# Fitting a helical minibinder to a Flavobacterium DUF4468 protein

A tyrosine at the start of a helix is the landmark of this site on the DUF4468 domain-containing protein from Flavobacterium. Beyond it runs a strip of hydrophobic side chains, bordered by charged residues and a strand with its adjoining loop.

Target sequence: MKLKIILILLPIFLFGQKKIDNLIEINFIKSHVKYVDSISSFTPEEIQSIYEIPGHAKINGEPTTSSKINTRILKYSNEILRINYNQTDSKEFWIYYYYNTKPIYVELFILRGKKNLLNKKRFYFQNQNITPLTNLKSYDDIREEVKVFIKANELLKSINE

Starting binder: MEEVYERYKGLMTEDQRDTFRQLMAADRRARATGSEADKIEVARIALFLMQAVRPPVLEAIARSPMIQSYFRD

In silico complex, binder last:
């Protein structure tokens, strides 16, 4: 009985991908985010500020303070787990979460002008080579998700270099 | 995109290579029809593929002229 159960499990491990699909589910992502946030309570973040020359900020002749990019990087066990990202003049505050060098979750906080102080968007990224894509909304929505995923990977690469 | 496929196919699994071919076919269909539905399919497959592949392949796909044409700005 027990040996036959073990022999059935071996093919599953060799194909590995069912286990990976289960780890990518929304509940896994939420658990990983909690784990990363708990690490930040005892692991200091690396702080970077980079001045970006505005291509055409242009409204006046003054030096552009809107080009300052502030990042806070949480590293643990040789991996980047979380990056906080904000450009000074932007009302957008981004938090990128990573698992095995891949973005799995992103939060965007948007400061609204006069009426609402904060609006939040959440992006969940699943690594599911064998799971069909579902729940397409509009082209604008899926396009936004693709742009966020690409940016998250570009940001990770730029910090590791 | 064919150049990216040929250059990086050795770093992809067979399922990923199949998905890459599906992306190229979806792109041809979207360019032929111009329809929003076909553009959504390109975006859906691209996101699925980029989430699955290794970082060098992901970077090559994301920087390709085809992908840039859909997602630039």
């Amino acid at each position: 009985m027990k040996l036959k159960i073990i022999l059935i499990l071996l093919p599953i491990f060799l194909f590995g991908q069912k286990k990976i699909d289960n780890l990518i589910e929304i509940n896994f992502i939420k658990s990983h985010v909690k784990y990363v946030d708990s690490i930040s309570s005892f692991t200091p973040e690396e702080i970077q500020s980079i001045y970006e020359i505005p291509g055409h900020a242009k409204i006046n002749g003054e030096p552009t303070t809107s080009s300052k990019i502030n990042t806070r990087i949480l590293k643990y066990s040789n991996e980047i787990l979380r990056i906080n990202y904000n450009q000074t003049d932007s009302k957008e505050f981004w938090i990128y979460y990573y698992y095995n060098t891949k973005p799995i979750y992103v939060e965007l906080f948007i400061l609204r002008g006069k009426k609402n102080l904060l609006n939040k968007k959440r992006f969940y990224f699943q690594n599911q080579n064998i799971t069909p894509l579902t729940n397409l909304k509009s082209y604008d929505d899926i396009r936004e998700e693709v742009k966020v995923f690409i940016k998250a990977n570009e940001l990770l690469k730029s910090i590791n270099e | 995109m064919e150049e990216v496929y040929e250059r990086y196919k050795g770093l992809m699994t067979e399922d990923q290579r199949d998905t890459f071919r599906q992306l190229m076919a979806a792109d041809r269909r979207a360019r032929a029809t111009g329809s929003e539905a076909d553009k959504i399919e390109v975006a859906r497959i691209a996101l699925f593929l980029m989430q699955a592949v290794r970082p060098p392949v992901l970077e090559a796909i994301a920087r390709s002229p085809m992908i840039q044409s859909y997602f630039r700005d």

All structures and effects on binding were computed, not measured. Binder positions run up to 73, and every residue numbered above 100 is the target's. Each round was built on, and compared with, the best design so far, called the reference.

## The end of binder helix 3

In round 1, A52->S was predicted to be beneficial and entered the reference. Both side chains only grazed target K102, so the contacts did not explain the gain.

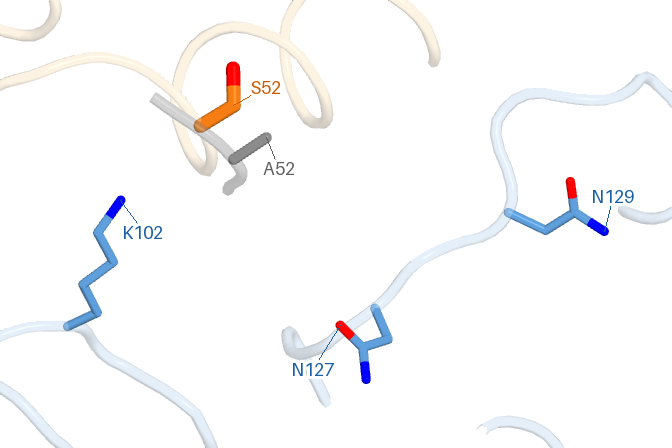
A52->S near K102, N127 and N129, with the old side chain gray, the new one orange and target residues blue. Throughout, dashed lines are the polar contacts of just the one model drawn; the description keeps to bonds found in a majority of the models.

Round 2 tried F48->Q, which ranked worse and was dropped. The ring had rested on target I130, whereas glutamine merely brushed N129, suggesting that lost packing mattered in this background.

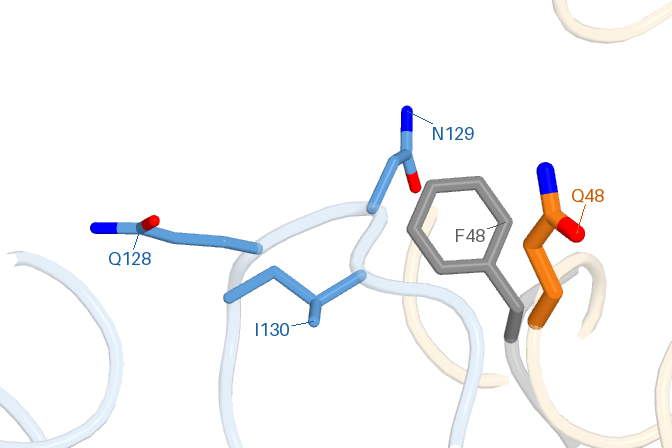
F48->Q beside target Q128, N129 and I130.

## Along the target's helix

With A43->F + L47->R + F71->W + D73->Y in round 3, computed binding went down sharply. F43 and W71 reached more of the target helix, while Y73 gave up a salt bridge to K147. R47 paired with E145 but lost leucine's contacts with F125 and F149, plausibly a poor trade on a hydrophobic surface.

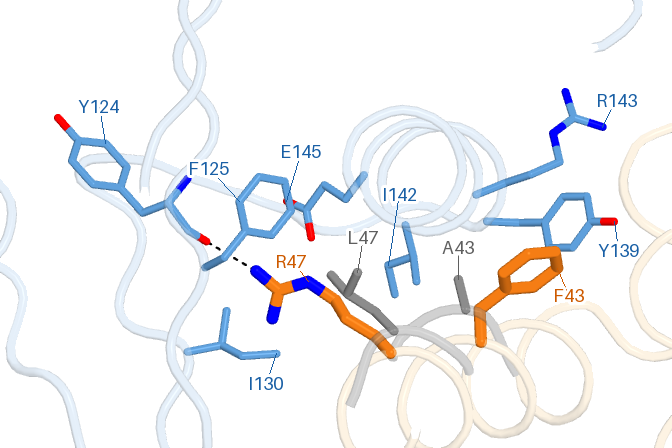
L47->R and A43->F among target F125, Y139, I142 and E145.

Round 4, A43->L + R44->S + Q51->S + L58->N, ranked far better and became the reference. Alanine had touched only I142, but L43 also reached Y139, R143 and V146. Position 44 moved from I130 to T134, S51 exchanged F125 for N127, and N58 withdrew from F149 and N153. Better filling at 43 was a likely contributor, though it was not isolated.

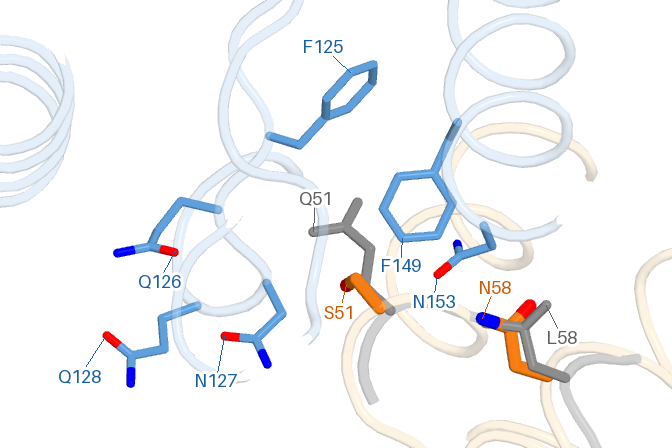
Q51->S and L58->N near target F125, N127, F149 and N153.

L43->F + F48->T + F71->W, in round 5, was predicted to be strongly deleterious. The complex could not be modelled reliably, so crowding of the larger rings around V146 remained a guess.

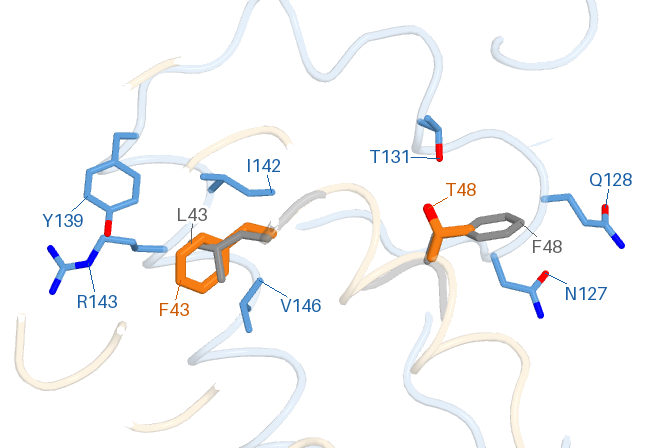
L43->F and F48->T, laid onto the earlier pose, near target Q128, Y139 and V146.

Round 6 combined K39->V + I40->T + S52->E + A62->F and ranked far worse. Previously, K39 and I40 had leaned on Y139, and the small A62 on I150. No dependable binding mode emerged to show which change was responsible.

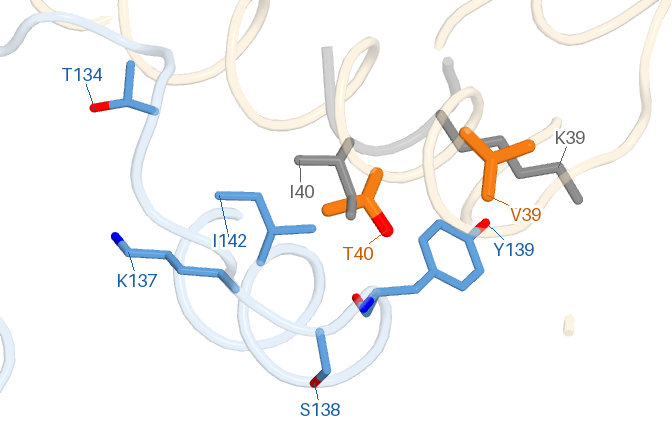
I40->T and K39->V beside target S138, Y139 and I142.

In round 7, E36->K was predicted to be neutral, and E36 stayed. Either residue lay against Y139, suggesting that this contact used the side chain's carbon stem more than its charge.

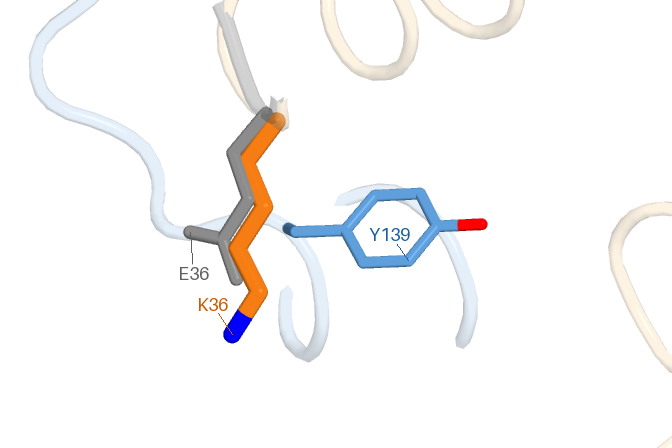
E36->K next to target Y139.

Round 8 made I40->S + L43->I + L47->V + E59->D, and computed binding fell steeply. The mutations shortened or reshaped side chains that had covered I142, V146 and F149, and shortened K157's salt-bridge partner. The binder's placement became too uncertain to read new contacts.

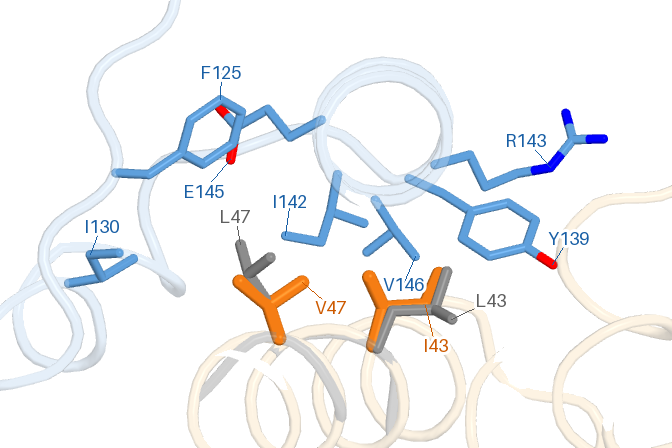
L43->I and L47->V, laid onto the earlier pose, near target F125, I142 and V146.

## Around target F149 and the binder's tail

F48->V + M50->F + S52->D was predicted to impair binding greatly in round 9. F50 added V146 to methionine's contacts with F149 and I150, but V48 hardly reached Q128, and binder S51 lost F149. The rigid ring may have displaced its neighbours.

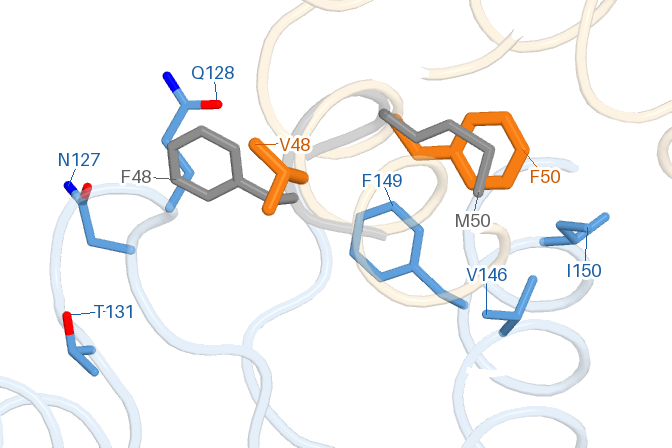
M50->F and F48->V near target Q128, V146, F149 and I150.

Round 10, F71->Y in helix 5, ranked worse. Tyrosine kept R143, V146 and K147 and added I150, while binder Y70 switched from packing against Y139 to a backbone hydrogen bond. A hydroxyl near hydrophobic residues may have been costly, but the contacts gave no clear cause.

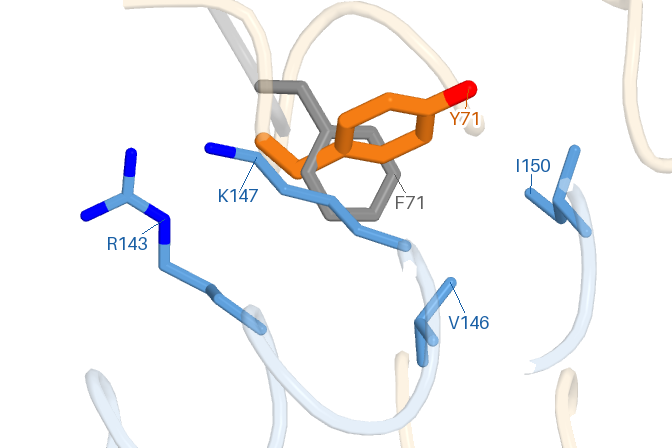
F71->Y against target R143, V146, K147 and I150.

For L43->Y + M50->Q + E59->T in round 11, computed binding dropped heavily. Polar groups replaced hydrophobic ones that had faced V146 and F149, and the charge pairing with K157 was removed. Without a trustworthy model of the complex, each remained only a suspect.

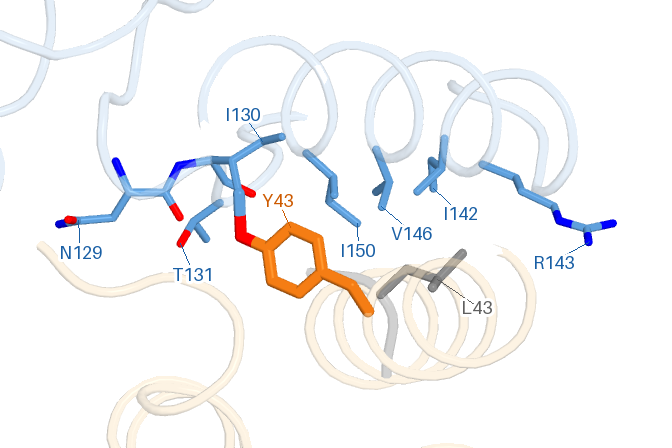
L43->Y with target I130, I142, R143 and V146.

Round 12 tested I40->L + S44->R + L47->R, which ranked far worse. R44 left T134 and scarcely met I142. R47 again bridged to E145 at the expense of F125 and F149, this time also approaching the positive K137. As in round 3, binder M50 lost F149, hinting that arginine disturbed this patch.

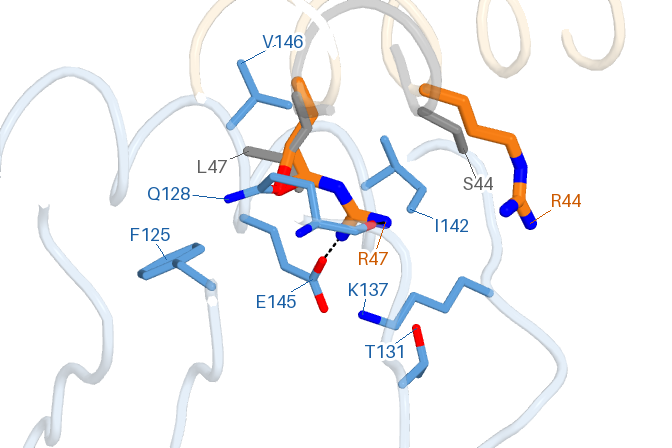
L47->R and S44->R near target F125, K137, I142 and E145.

In round 13, F48->Q + S51->Q + F71->L was predicted to improve binding and was carried forward. The restored Q51 lay against F125, Q126 and F149 and hydrogen-bonded to the Q126 backbone. L71 kept V146 and K147 while the tail gained backbone hydrogen bonds to R143 and K147, and D73 a salt bridge to K147. Q48, unfavorable alone in round 2, now reached I130; either its context had changed or its companions outweighed it.

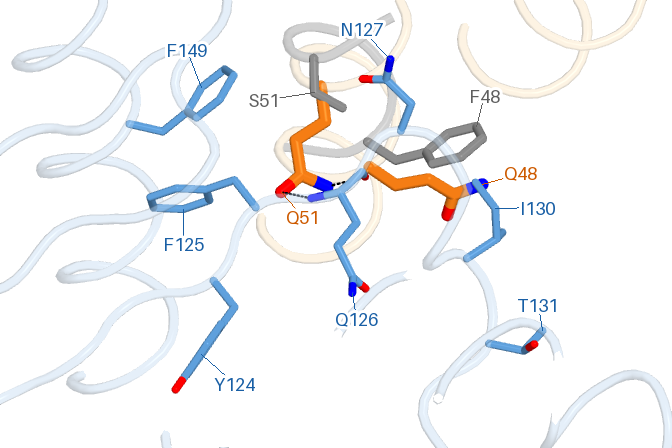
S51->Q and F48->Q beside target F125, Q126, I130 and F149.

## Around target Y139 and I142

Round 14, I40->L, left computed binding about level and was not kept. Leucine held S138 and Y139 but lost I142, a contact apparently dispensable at this position.

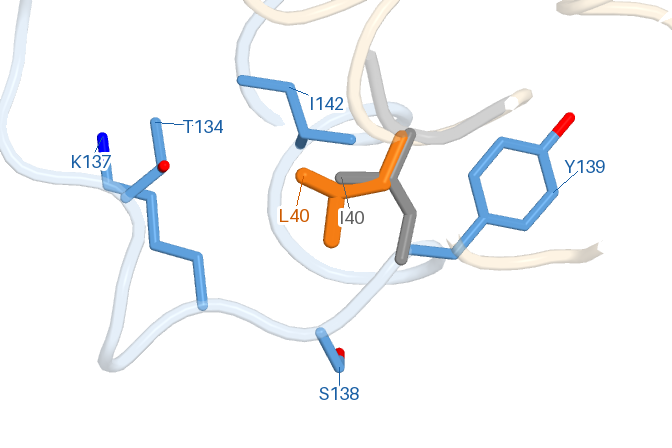
I40->L near target S138, Y139 and I142.

I40->V + N58->L + D73->N ranked about the same in round 15, so the reference stood. V40 lost S138, L58 regained F149 and N153, and N73 surrendered the salt bridges to R143 and K147. These effects were either small or offsetting.

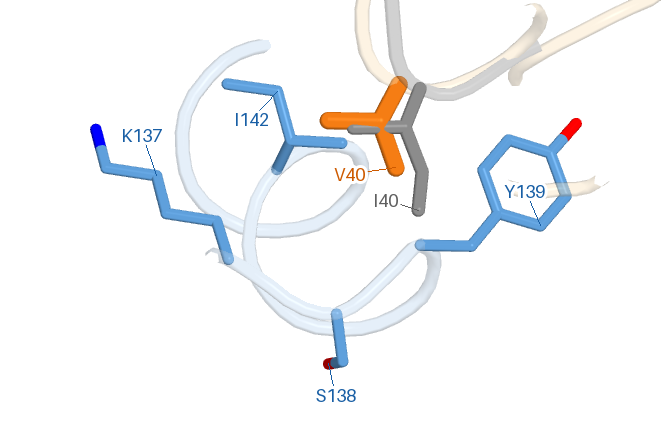
I40->V alongside target S138, Y139 and I142.

Round 16 introduced K39->R, predicted to be neutral and not adopted. Arginine, also long and positive, lay on Y139 as lysine had. New hydrogen bonds from binder D15, T19 and Q48 to N129 brought no evident advantage.

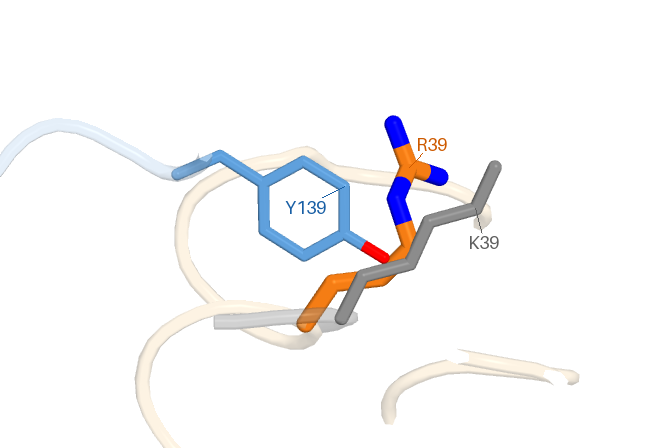
K39->R against target Y139.

In round 17, L43->E was predicted to impair binding severely. Leucine had nestled among Y139, I142, R143 and V146, whereas the glutamate variant had no reliable docked arrangement. This single mutation suggested that the largely hydrophobic spot tolerated a carboxylate poorly, even with R143 nearby.

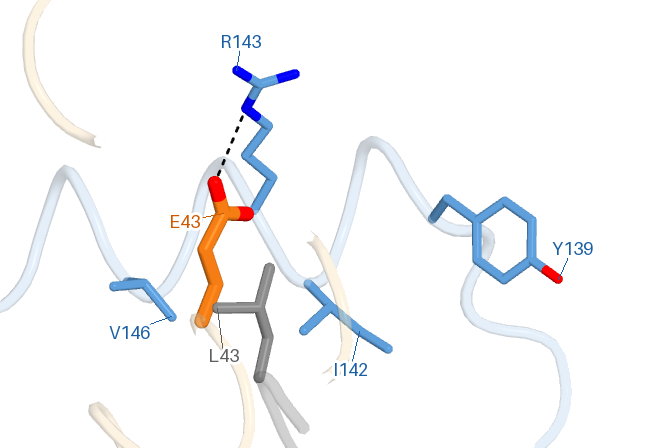
L43->E among target Y139, I142, R143 and V146.

Round 18, K39->A + L43->A + E59->R + Y70->L, ranked far worse. A43 retained only I142, and R59 broke the K157 salt bridge, though L70 added packing along the target helix. The result fitted a need for leucine's bulk at 43 without proving it.

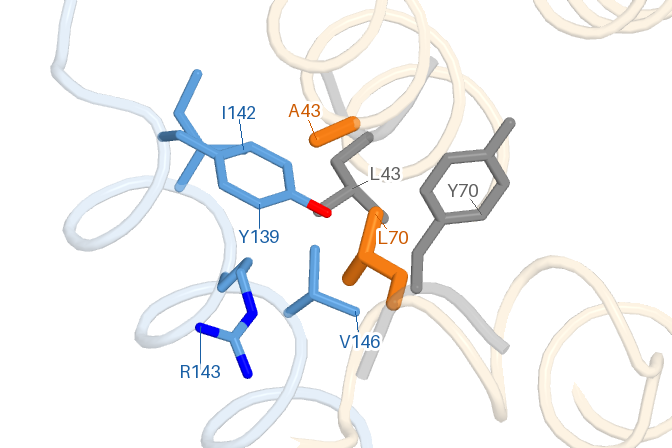
L43->A and Y70->L facing target Y139, I142, R143 and V146.

With I40->V alone in round 19, computed binding was essentially unchanged, and I40 remained. Valine released S138 but kept Y139 and I142, so a slightly smaller hydrophobic residue seemed sufficient.

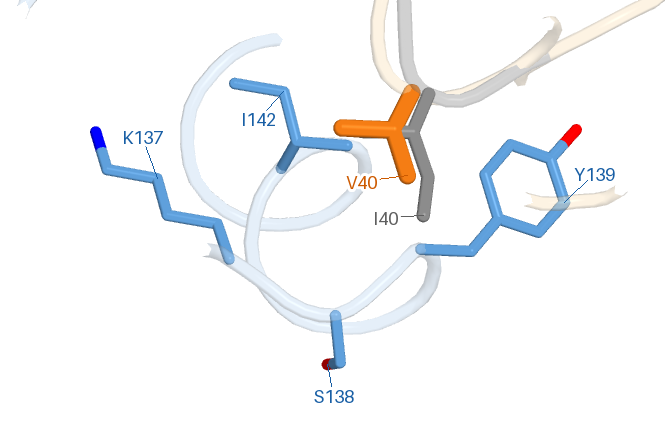
I40->V with target K137, S138, Y139 and I142.

## The whole interface

The best design was the round 13 variant, which ranked far better than the start. It carried A43->L + R44->S + F48->Q + A52->S + L58->N + F71->L.

Final binder: MEEVYERYKGLMTEDQRDTFRQLMAADRRARATGSEADKIEVLSIALQLMQSVRPPVNEAIARSPMIQSYLRD

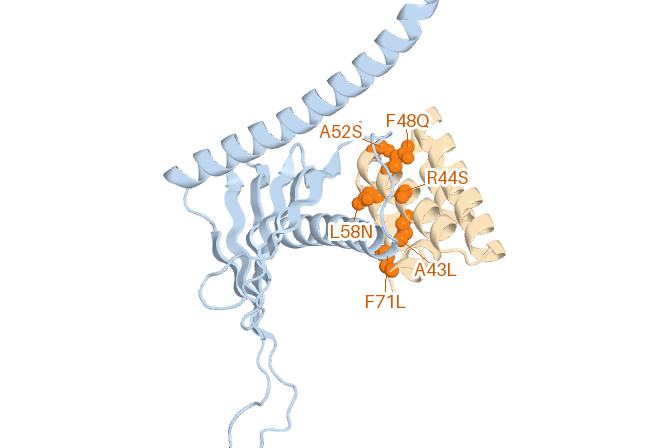
The final complex, with the target pale blue, the binder pale orange and side chains differing from the start as orange spheres.

The predictions favored a hydrophobic face on binder helix 3, with leucine at 43 against Y139, I142 and V146, leucine at 47 against F125, V146 and F149, and methionine at 50 on F149. Around it, they favored serine at 52 and, as part of a combination, glutamine at 51 reaching the target strand and leucine at 71 beside V146 and K147. Glutamate at 59 paired with K157, though its value was never tested alone. There was more freedom near Y139, where 40 accepted isoleucine, leucine or valine, and 36 and 39 accepted other long, charged side chains.

The clearest things to avoid, by these predictions, were glutamate at 43 and tyrosine at 71. Aromatic residues or alanine at 43, arginine at 47 and tryptophan at 71 also looked unfavorable, but were judged only alongside other mutations.